Nanobody variants against an archaeal NFACT RNA-binding domain

The binder covers a surface of strands and loops, with a little helix, on an archaeal NFACT RNA-binding domain-containing protein. This surface mixes charged, polar and hydrophobic side chains.

Target sequence: MKFREILTDRGTIIFAGRNARNNEELVKQARKEEEVFHTDAPGSPFVNIKGKVCREDLKKAAIFCAAYSKDWKKNKSDIVVHRFKGKDIYKDTGMKIGTFGVKKLKSIKVKKKDIQEFLKRWEVI

Starting nanobody: EVQLVESGGGLVQPGGSLRLSCAASGFTLSEYILSWVRQAPGKGLEWIGRIDIAGFTKYNPSLKSLVTISRDNSKNTLYLQMNSLRAEDTATYYCARLDVILGDGGLNDLDGLKYWGQGTTVTVSS

Structure prediction before any mutation:
């Protein structure tokens, strides 16, 4: 199964997982220094920015993550998104498919209006 | 090498306030996710809340109005402010370094706790 994907105007590829199994594959291919995102609430895609990032890419990836989350579907409100590096993700024996531990993360609040604008502008495959 | 030492516990009257401290050594506190948990006598562990690297806090919904987590990076110290204390808040309070569990379940609970302090006891009594 292919990831959800957007290509930014700068040519940066951003992947999002479609389900728990697809999130496993997304995390597996994320490089150690690459940015990864997930909402604070359960039922989120993991999102990965490929390669070097700028501030605009970080914002777009966080919005992408929120837009396809269960939290957005249910609440239609501002969403807390976690941002971390591939190197800080781990999987212990016994963790369910699509579930991971994260050693270090930062949180950002993604505004409702930015999610709505993203969904109007971007056709995500 | 990694140590967390809680302090500031003691006897407090119902309705009172108390601030607990957690001194970290062997690591830079602001580079990790930190949590407060408690255990009342004869009860299991109860998660209170956490603070992440960026300073975002998350609380147990049942305690949200009663507690505030903060930190002082210059002192490598985590704090728990407790207000409007009740007899049921009598417990041993621990700080811990936490990994966040992300996915479809198990978020922000006790499963991610890696390093613990020895605890500080708070007794709420007349």
């Amino acid at each position: 199964m292919k990831f959800r994907e957007i290509l930014t105007d700068r040519g940066t590829i951003i992947f999002a997982g479609r389900n728990a199994r697809n999130n496993e594959e997304l995390v597996k291919q994320a490089r150690k220094e690459e940015e990864v995102f997930h909402t604070d609430a359960p039922g989120s895609p993991f999102v990965n920015i490929k390669g070097k990032v700028c501030r605009e890419d970080l914002k777009k990836a966080a919005i992408f993550c929120a837009a396809y989350s269960k939290d957005w579907k249910k609440n239609k409100s501002d969403i807390v998104v976690h941002r971390f590096k591939g190197k800080d993700i781990y999987k212990d024996t016994g963790m369910k498919i699509g579930t991971f531990g994260v050693k270090k993360l930062k949180s950002i609040k993604v505004k409702k209006k930015d999610i709505q604008e993203f969904l109007k502008r971007w056709e995500v495959i | 090498e990694v140590q967390l030492v809680e302090s500031g516990g003691g006897l407090v009257q119902p309705g009172g306030s108390l601030r607990l401290s957690c001194a970290a050594s062997g690591f830079t506190l602001s580079e990790y996710i930190l949590s407060w948990v408690r255990q009342a006598p004869g009860k299991g562990l109860e998660w209170i809340g956490r603070i992440d690297i960026a300073g975002f806090t998350k609380y147990n919904p049942s305690l949200k109005s009663l507690v505030t987590i903060s930190r002082d990076n210059s002192k490598n110290t985590l704090y728990l402010q407790m207000n409007s204390l009740r007899a049921e808040d009598t417990a041993t309070y621990y700080c811990a370094r936490l990994d966040v569990i992300l996915g479809d379940g198990g978020l922000n609970d006790l499963d991610g706790l890696k390093y613990w302090g020895q605890g500080t006891t708070v007794t709420v009594s007349s």

All structures and binding outcomes here come from computation, not experiment. Residues are numbered sequentially along each chain, not by an antibody scheme. Each round makes one replacement in the template, the best design so far, and is judged against it.

Round 1. Problem: Does G105E in CDR3 strengthen the binder's hold on the target? Solution: Yes, predicted binding is stronger. The glycine only grazes target P42, whereas glutamate lies against the target's loop residue K96 and forms a salt bridge with it. This charge pair probably explains the gain, and G105E enters the template.

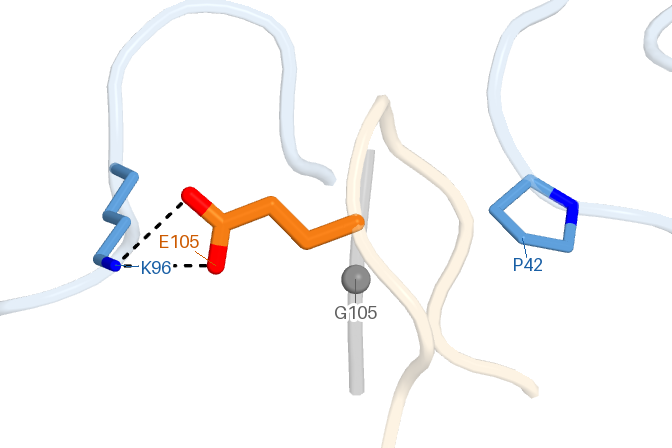
G105E is shown with target P42 and K96, with the old side chain gray, the new one orange and the target's residues blue. The close-ups each come from a single predicted structure, whose polar contacts are dashed; the text counts only contacts that most of the models share.

Round 2. Problem: What consequence does K58N in CDR2 have for binding? Solution: Binding is predicted to weaken. Lysine rests against target D40 and forms a salt bridge, while the shorter, neutral asparagine offers it only a hydrogen bond. Binder I53 also loses its backbone hydrogen bond to target L105. The acidic D40 seems to prefer a positive partner, and the template keeps K58.

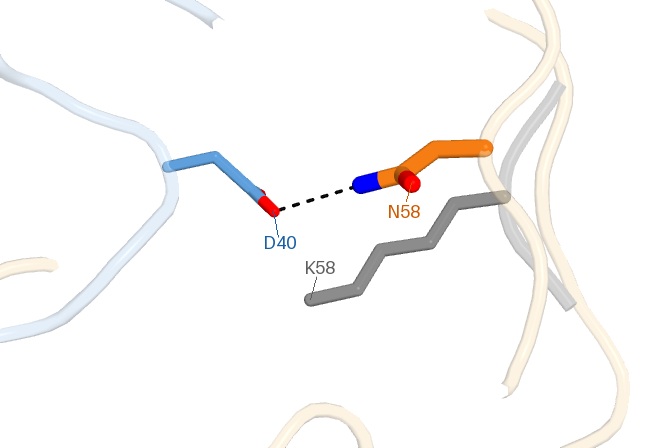
K58N is shown with target D40.

Round 3. Problem: Is V100G in CDR3 worth making? Solution: Probably not; binding is predicted to fall sharply. The backbone hydrogen bond to target V102 survives, but glycine has no side chain to cover target L105. Binder D52 and I53 lose contacts too. Lost hydrophobic packing and a floppier loop may outweigh a new salt bridge from binder E31 to target K104. The valine stays.

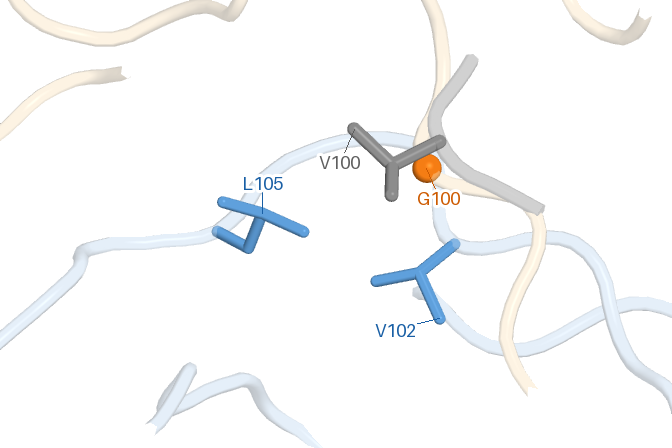
V100G is shown with target V102 and L105.

Round 4. Problem: Does D99L in CDR3 tighten the binder's grip? Solution: No, modelled binding gets much weaker. Leucine still touches target Y90, V102 and K103 and adds G101, but it cannot make aspartate's hydrogen bond to Y90. That bond, perhaps helped by a negative charge near K103, appears to matter more than extra packing. Binder D99 is retained.

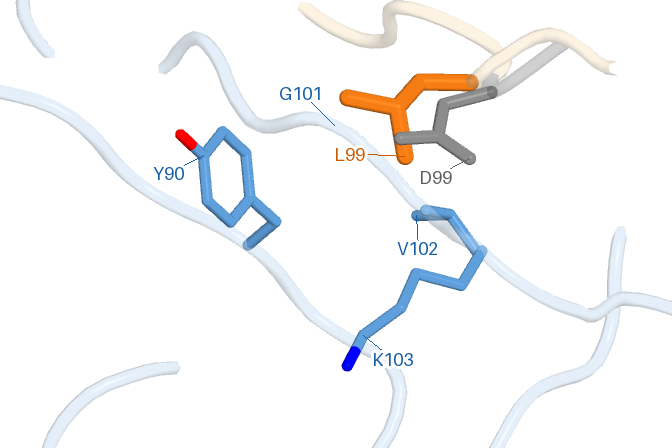
D99L is shown with target Y90, G101, V102 and K103.

Round 5. Problem: What does Y32E in CDR1 do to binding? Solution: Binding is predicted to become stronger. Tyrosine leans against target K104, whereas glutamate forms a salt bridge with it. An opposite charge apparently suits this lysine-rich stretch better than an aromatic ring. The template now carries G105E+Y32E.

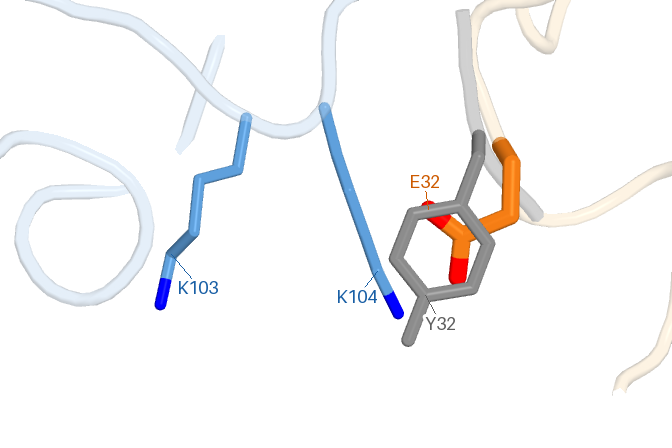
Y32E is shown with target K103 and K104.

Round 6. Problem: Is L102R in CDR3 worthwhile? Solution: Probably not; a large loss of binding is predicted. Leucine nestles among target H38, H82, F84 and V102. Arginine gains a salt bridge to target D40 and hydrogen bonds to H82 and the T39 backbone, but leaves F84 and V102. The polar contacts seem a poor exchange for covering that hydrophobic patch, and the leucine remains.

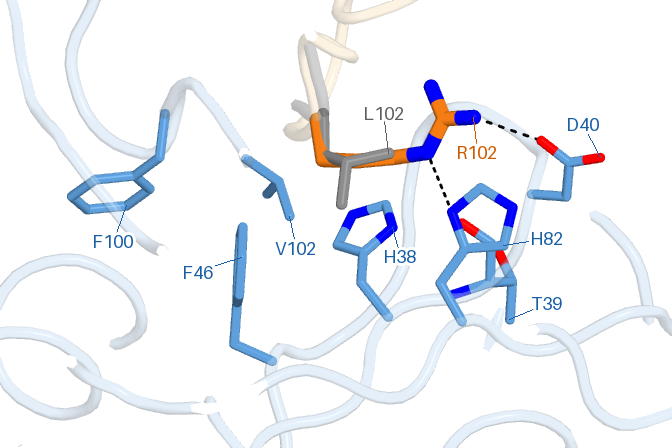
L102R is shown with target H38, T39, D40, F46, H82, F100 and V102.

Round 7. Problem: Does I53F in CDR2 strengthen the hold on the target? Solution: No, computed binding is far weaker. Isoleucine contacts target K104 and K106 while its backbone hydrogen-bonds to that of L105. Phenylalanine touches L105 and K106 but loses that bond and the K104 contact, and binder I33 parts from target K103. The bulkier ring may push the backbones out of alignment. The template keeps I53.

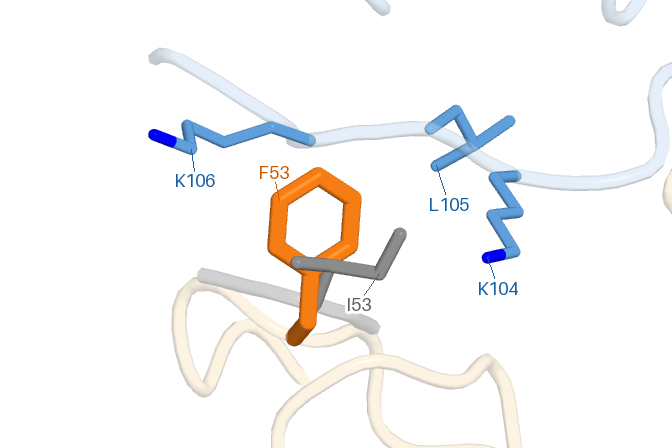
I53F is shown with target K104, L105 and K106.

Round 8. Problem: How does K114L in CDR3 affect binding? Solution: Predicted binding becomes weaker. Lysine only brushes target Y90 and D92, and leucine makes no lasting contact. Binder I33 also loses its contact with target K103. Such faint direct contacts explain little, though a longer-range attraction to the acidic D92 may be lost. Binder K114 stays.

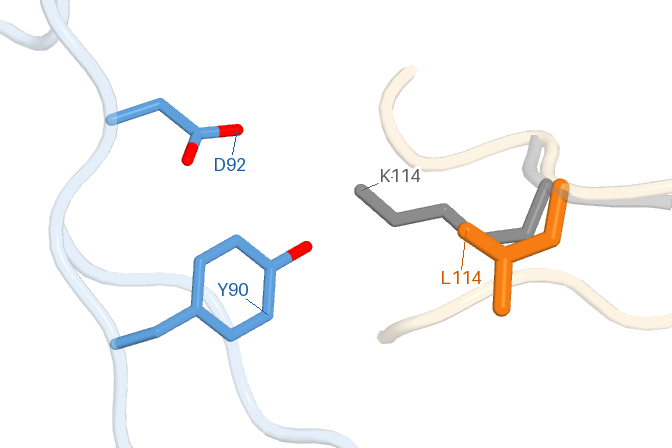
K114L is shown with target Y90 and D92.

Round 9. Problem: Is A54G in CDR2 worth making? Solution: Probably, yes; a gain in binding is predicted. Alanine sits against target K106, while glycine just skims L105 and K106. The contacts do not explain the gain, although glycine's backbone freedom might let the loop settle more comfortably. The template becomes G105E+Y32E+A54G.

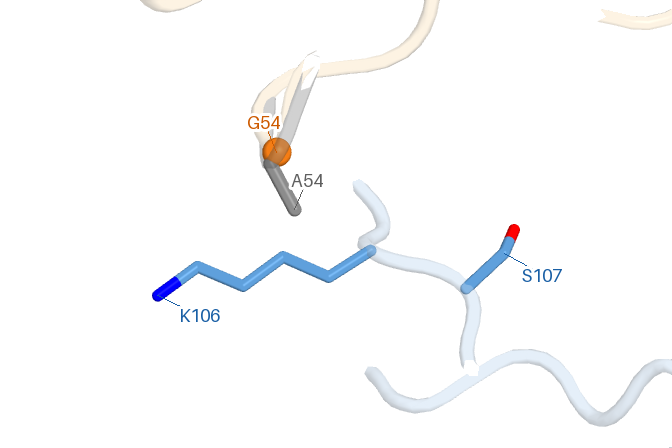
A54G is shown with target K106 and S107.

Round 10. Problem: Does D104S in CDR3 improve the binder's hold? Solution: No, predicted binding stays roughly where it was. Aspartate makes only glancing contacts, including with target P42, S44 and T99. Serine gains a hydrogen bond to T99, but binder G103 loses its backbone bond to target G43, and binder I53 leaves target K104. These changes may cancel out, and the template keeps D104.

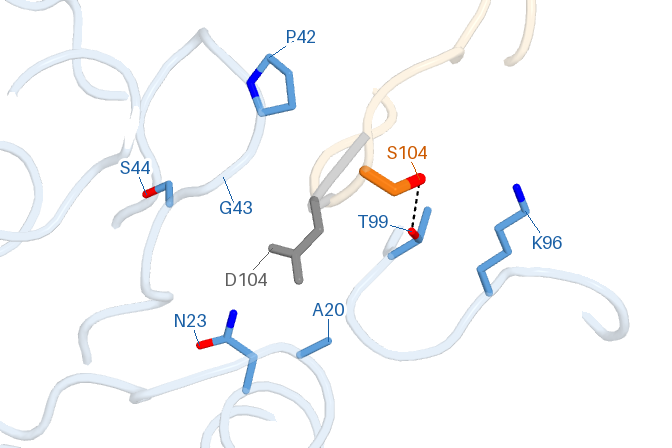
D104S is shown with target A20, P42, G43, S44 and T99.

Round 11. Problem: What consequence does V100A in CDR3 have? Solution: Binding is expected to weaken. Alanine preserves the backbone bond to target V102 but, like glycine, fails to reach target L105. A new hydrogen bond from binder R50 to target H82 apparently cannot make up for the missing nonpolar contact. The valine is kept.

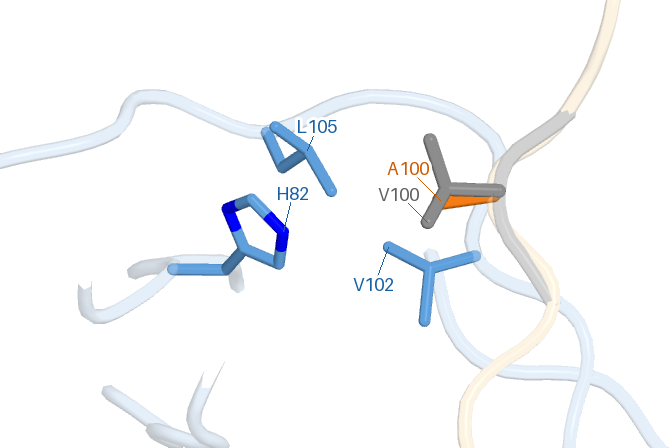
V100A is shown with target H82, V102 and L105.

Round 12. Problem: Would D52S in CDR2 pay off? Solution: Probably not; predicted binding drops steeply. Aspartate lies against target L105 and K106 and hydrogen-bonds to both the backbone and side chain of S107. Serine hardly reaches L105 or S107 and is probably too short to sustain those bonds. Binder D52 remains.

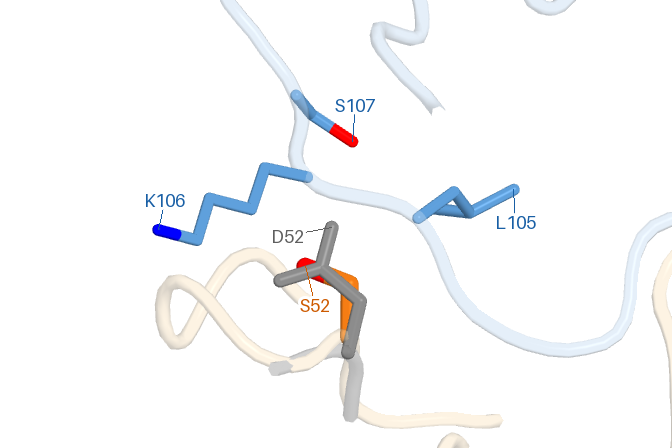
D52S is shown with target L105, K106 and S107.

Round 13. Problem: Does V100Y in CDR3 strengthen binding? Solution: No, modelled binding gets much weaker. Tyrosine keeps valine's contacts with target V102 and L105, hydrogen-bonds to D40 and presses against H82. However, binder L102 loses its own contact with target H82, suggesting that the large ring crowds its neighbour. The template retains valine.

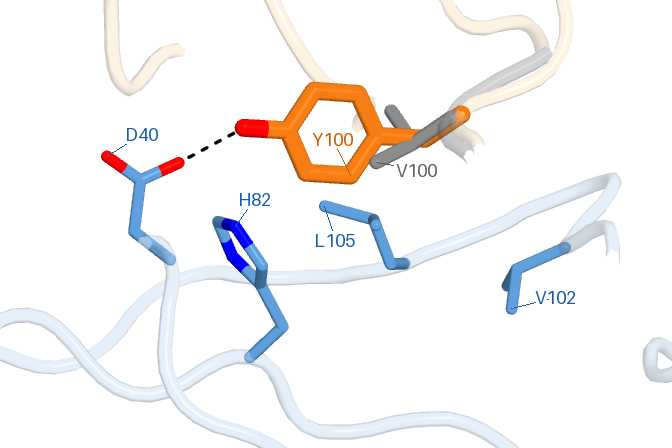
V100Y is shown with target D40, H82, V102 and L105.

Round 14. Problem: What effect does L102I in CDR3 have on binding? Solution: Essentially none is predicted. Isoleucine keeps the backbone bond to target F100 and the packing against H38, F84 and V102, while trading H82 for F46. The patch seems to accept either shape of this hydrophobic side chain. Leucine stays in the template.

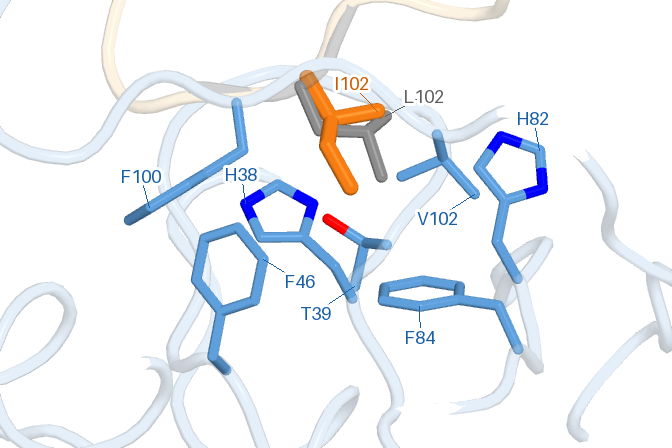
L102I is shown with target H38, F46, H82, F84, F100 and V102.

Round 15. Problem: Is D52E in CDR2 worth it? Solution: Probably not; binding is predicted to fall. Glutamate preserves the charge and the hydrogen bonds to target S107, but the contact with K106 goes, as does the backbone bond between binder I53 and target L105. The extra length may shift the loop, and aspartate is kept.

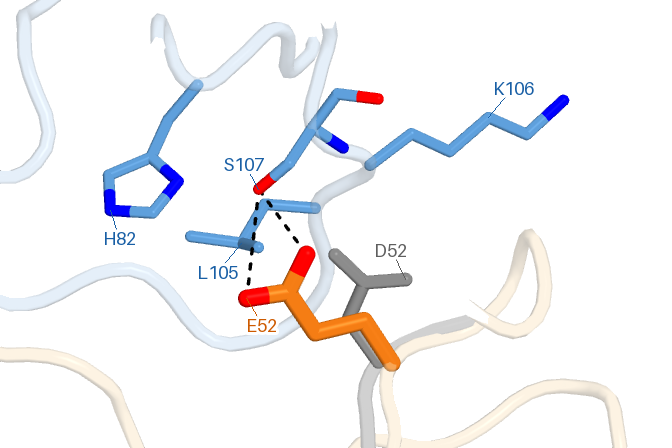
D52E is shown with target H82, L105, K106 and S107.

Round 16. Problem: Does D52L in CDR2 give a firmer hold? Solution: No, computed binding is far weaker. Leucine still touches target L105 but loses K106 and the hydrogen bonds to S107, and binder I53 loses its backbone bond. New hydrogen bonds from binder D104 and K114 do not appear to compensate. As with serine, the missing S107 bonds are a likely cause, and D52 stays.

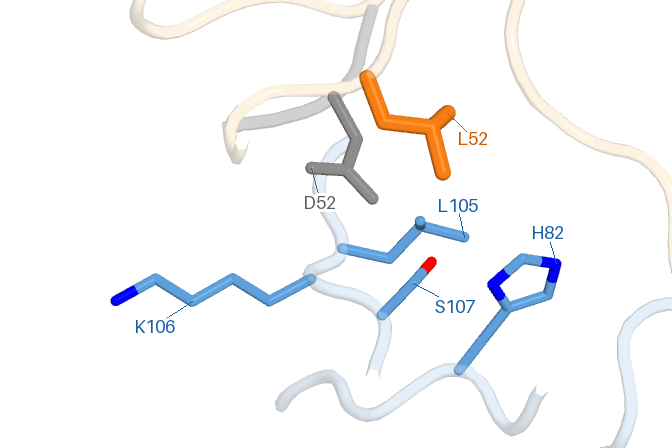
D52L is shown with target H82, L105, K106 and S107.

The best design overall carries G105E+Y32E+A54G. It is predicted to bind far better than the starting nanobody, and its interface is modelled with confidence.

Final sequence: EVQLVESGGGLVQPGGSLRLSCAASGFTLSEEILSWVRQAPGKGLEWIGRIDIGGFTKYNPSLKSLVTISRDNSKNTLYLQMNSLRAEDTATYYCARLDVILGDEGLNDLDGLKYWGQGTTVTVSS

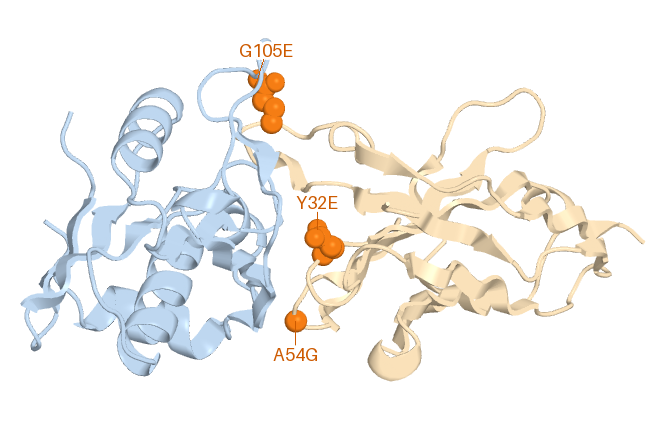
The whole final complex shows the target in pale blue and the binder in pale orange, with orange spheres marking the side chains that differ from the start.

Against this target, the predictions favor a binder that hydrogen-bonds along the stretch from target F100 to S107. Binder I53, V100 and L102 do so through their backbones, while aspartate at binder position 52 engages target S107 and another at 99 engages the nearby target Y90. The packing positions favor medium-sized aliphatic side chains: isoleucine at 53, valine at 100 against target L105, and leucine or isoleucine at 102 against target F84 and V102.

Around this core, the predictions favor complementary charges, with glutamates at binder positions 32 and 105 for target K104 and K96, and lysine at 58 for target D40. They also favor glycine at binder position 54 and lysine at 114, for less evident reasons. They disfavor aromatic bulk at binder positions 53 and 100, a smaller residue at 100, arginine at 102, and giving up the aspartate at 52 or 99, even when the replacement brings new contacts.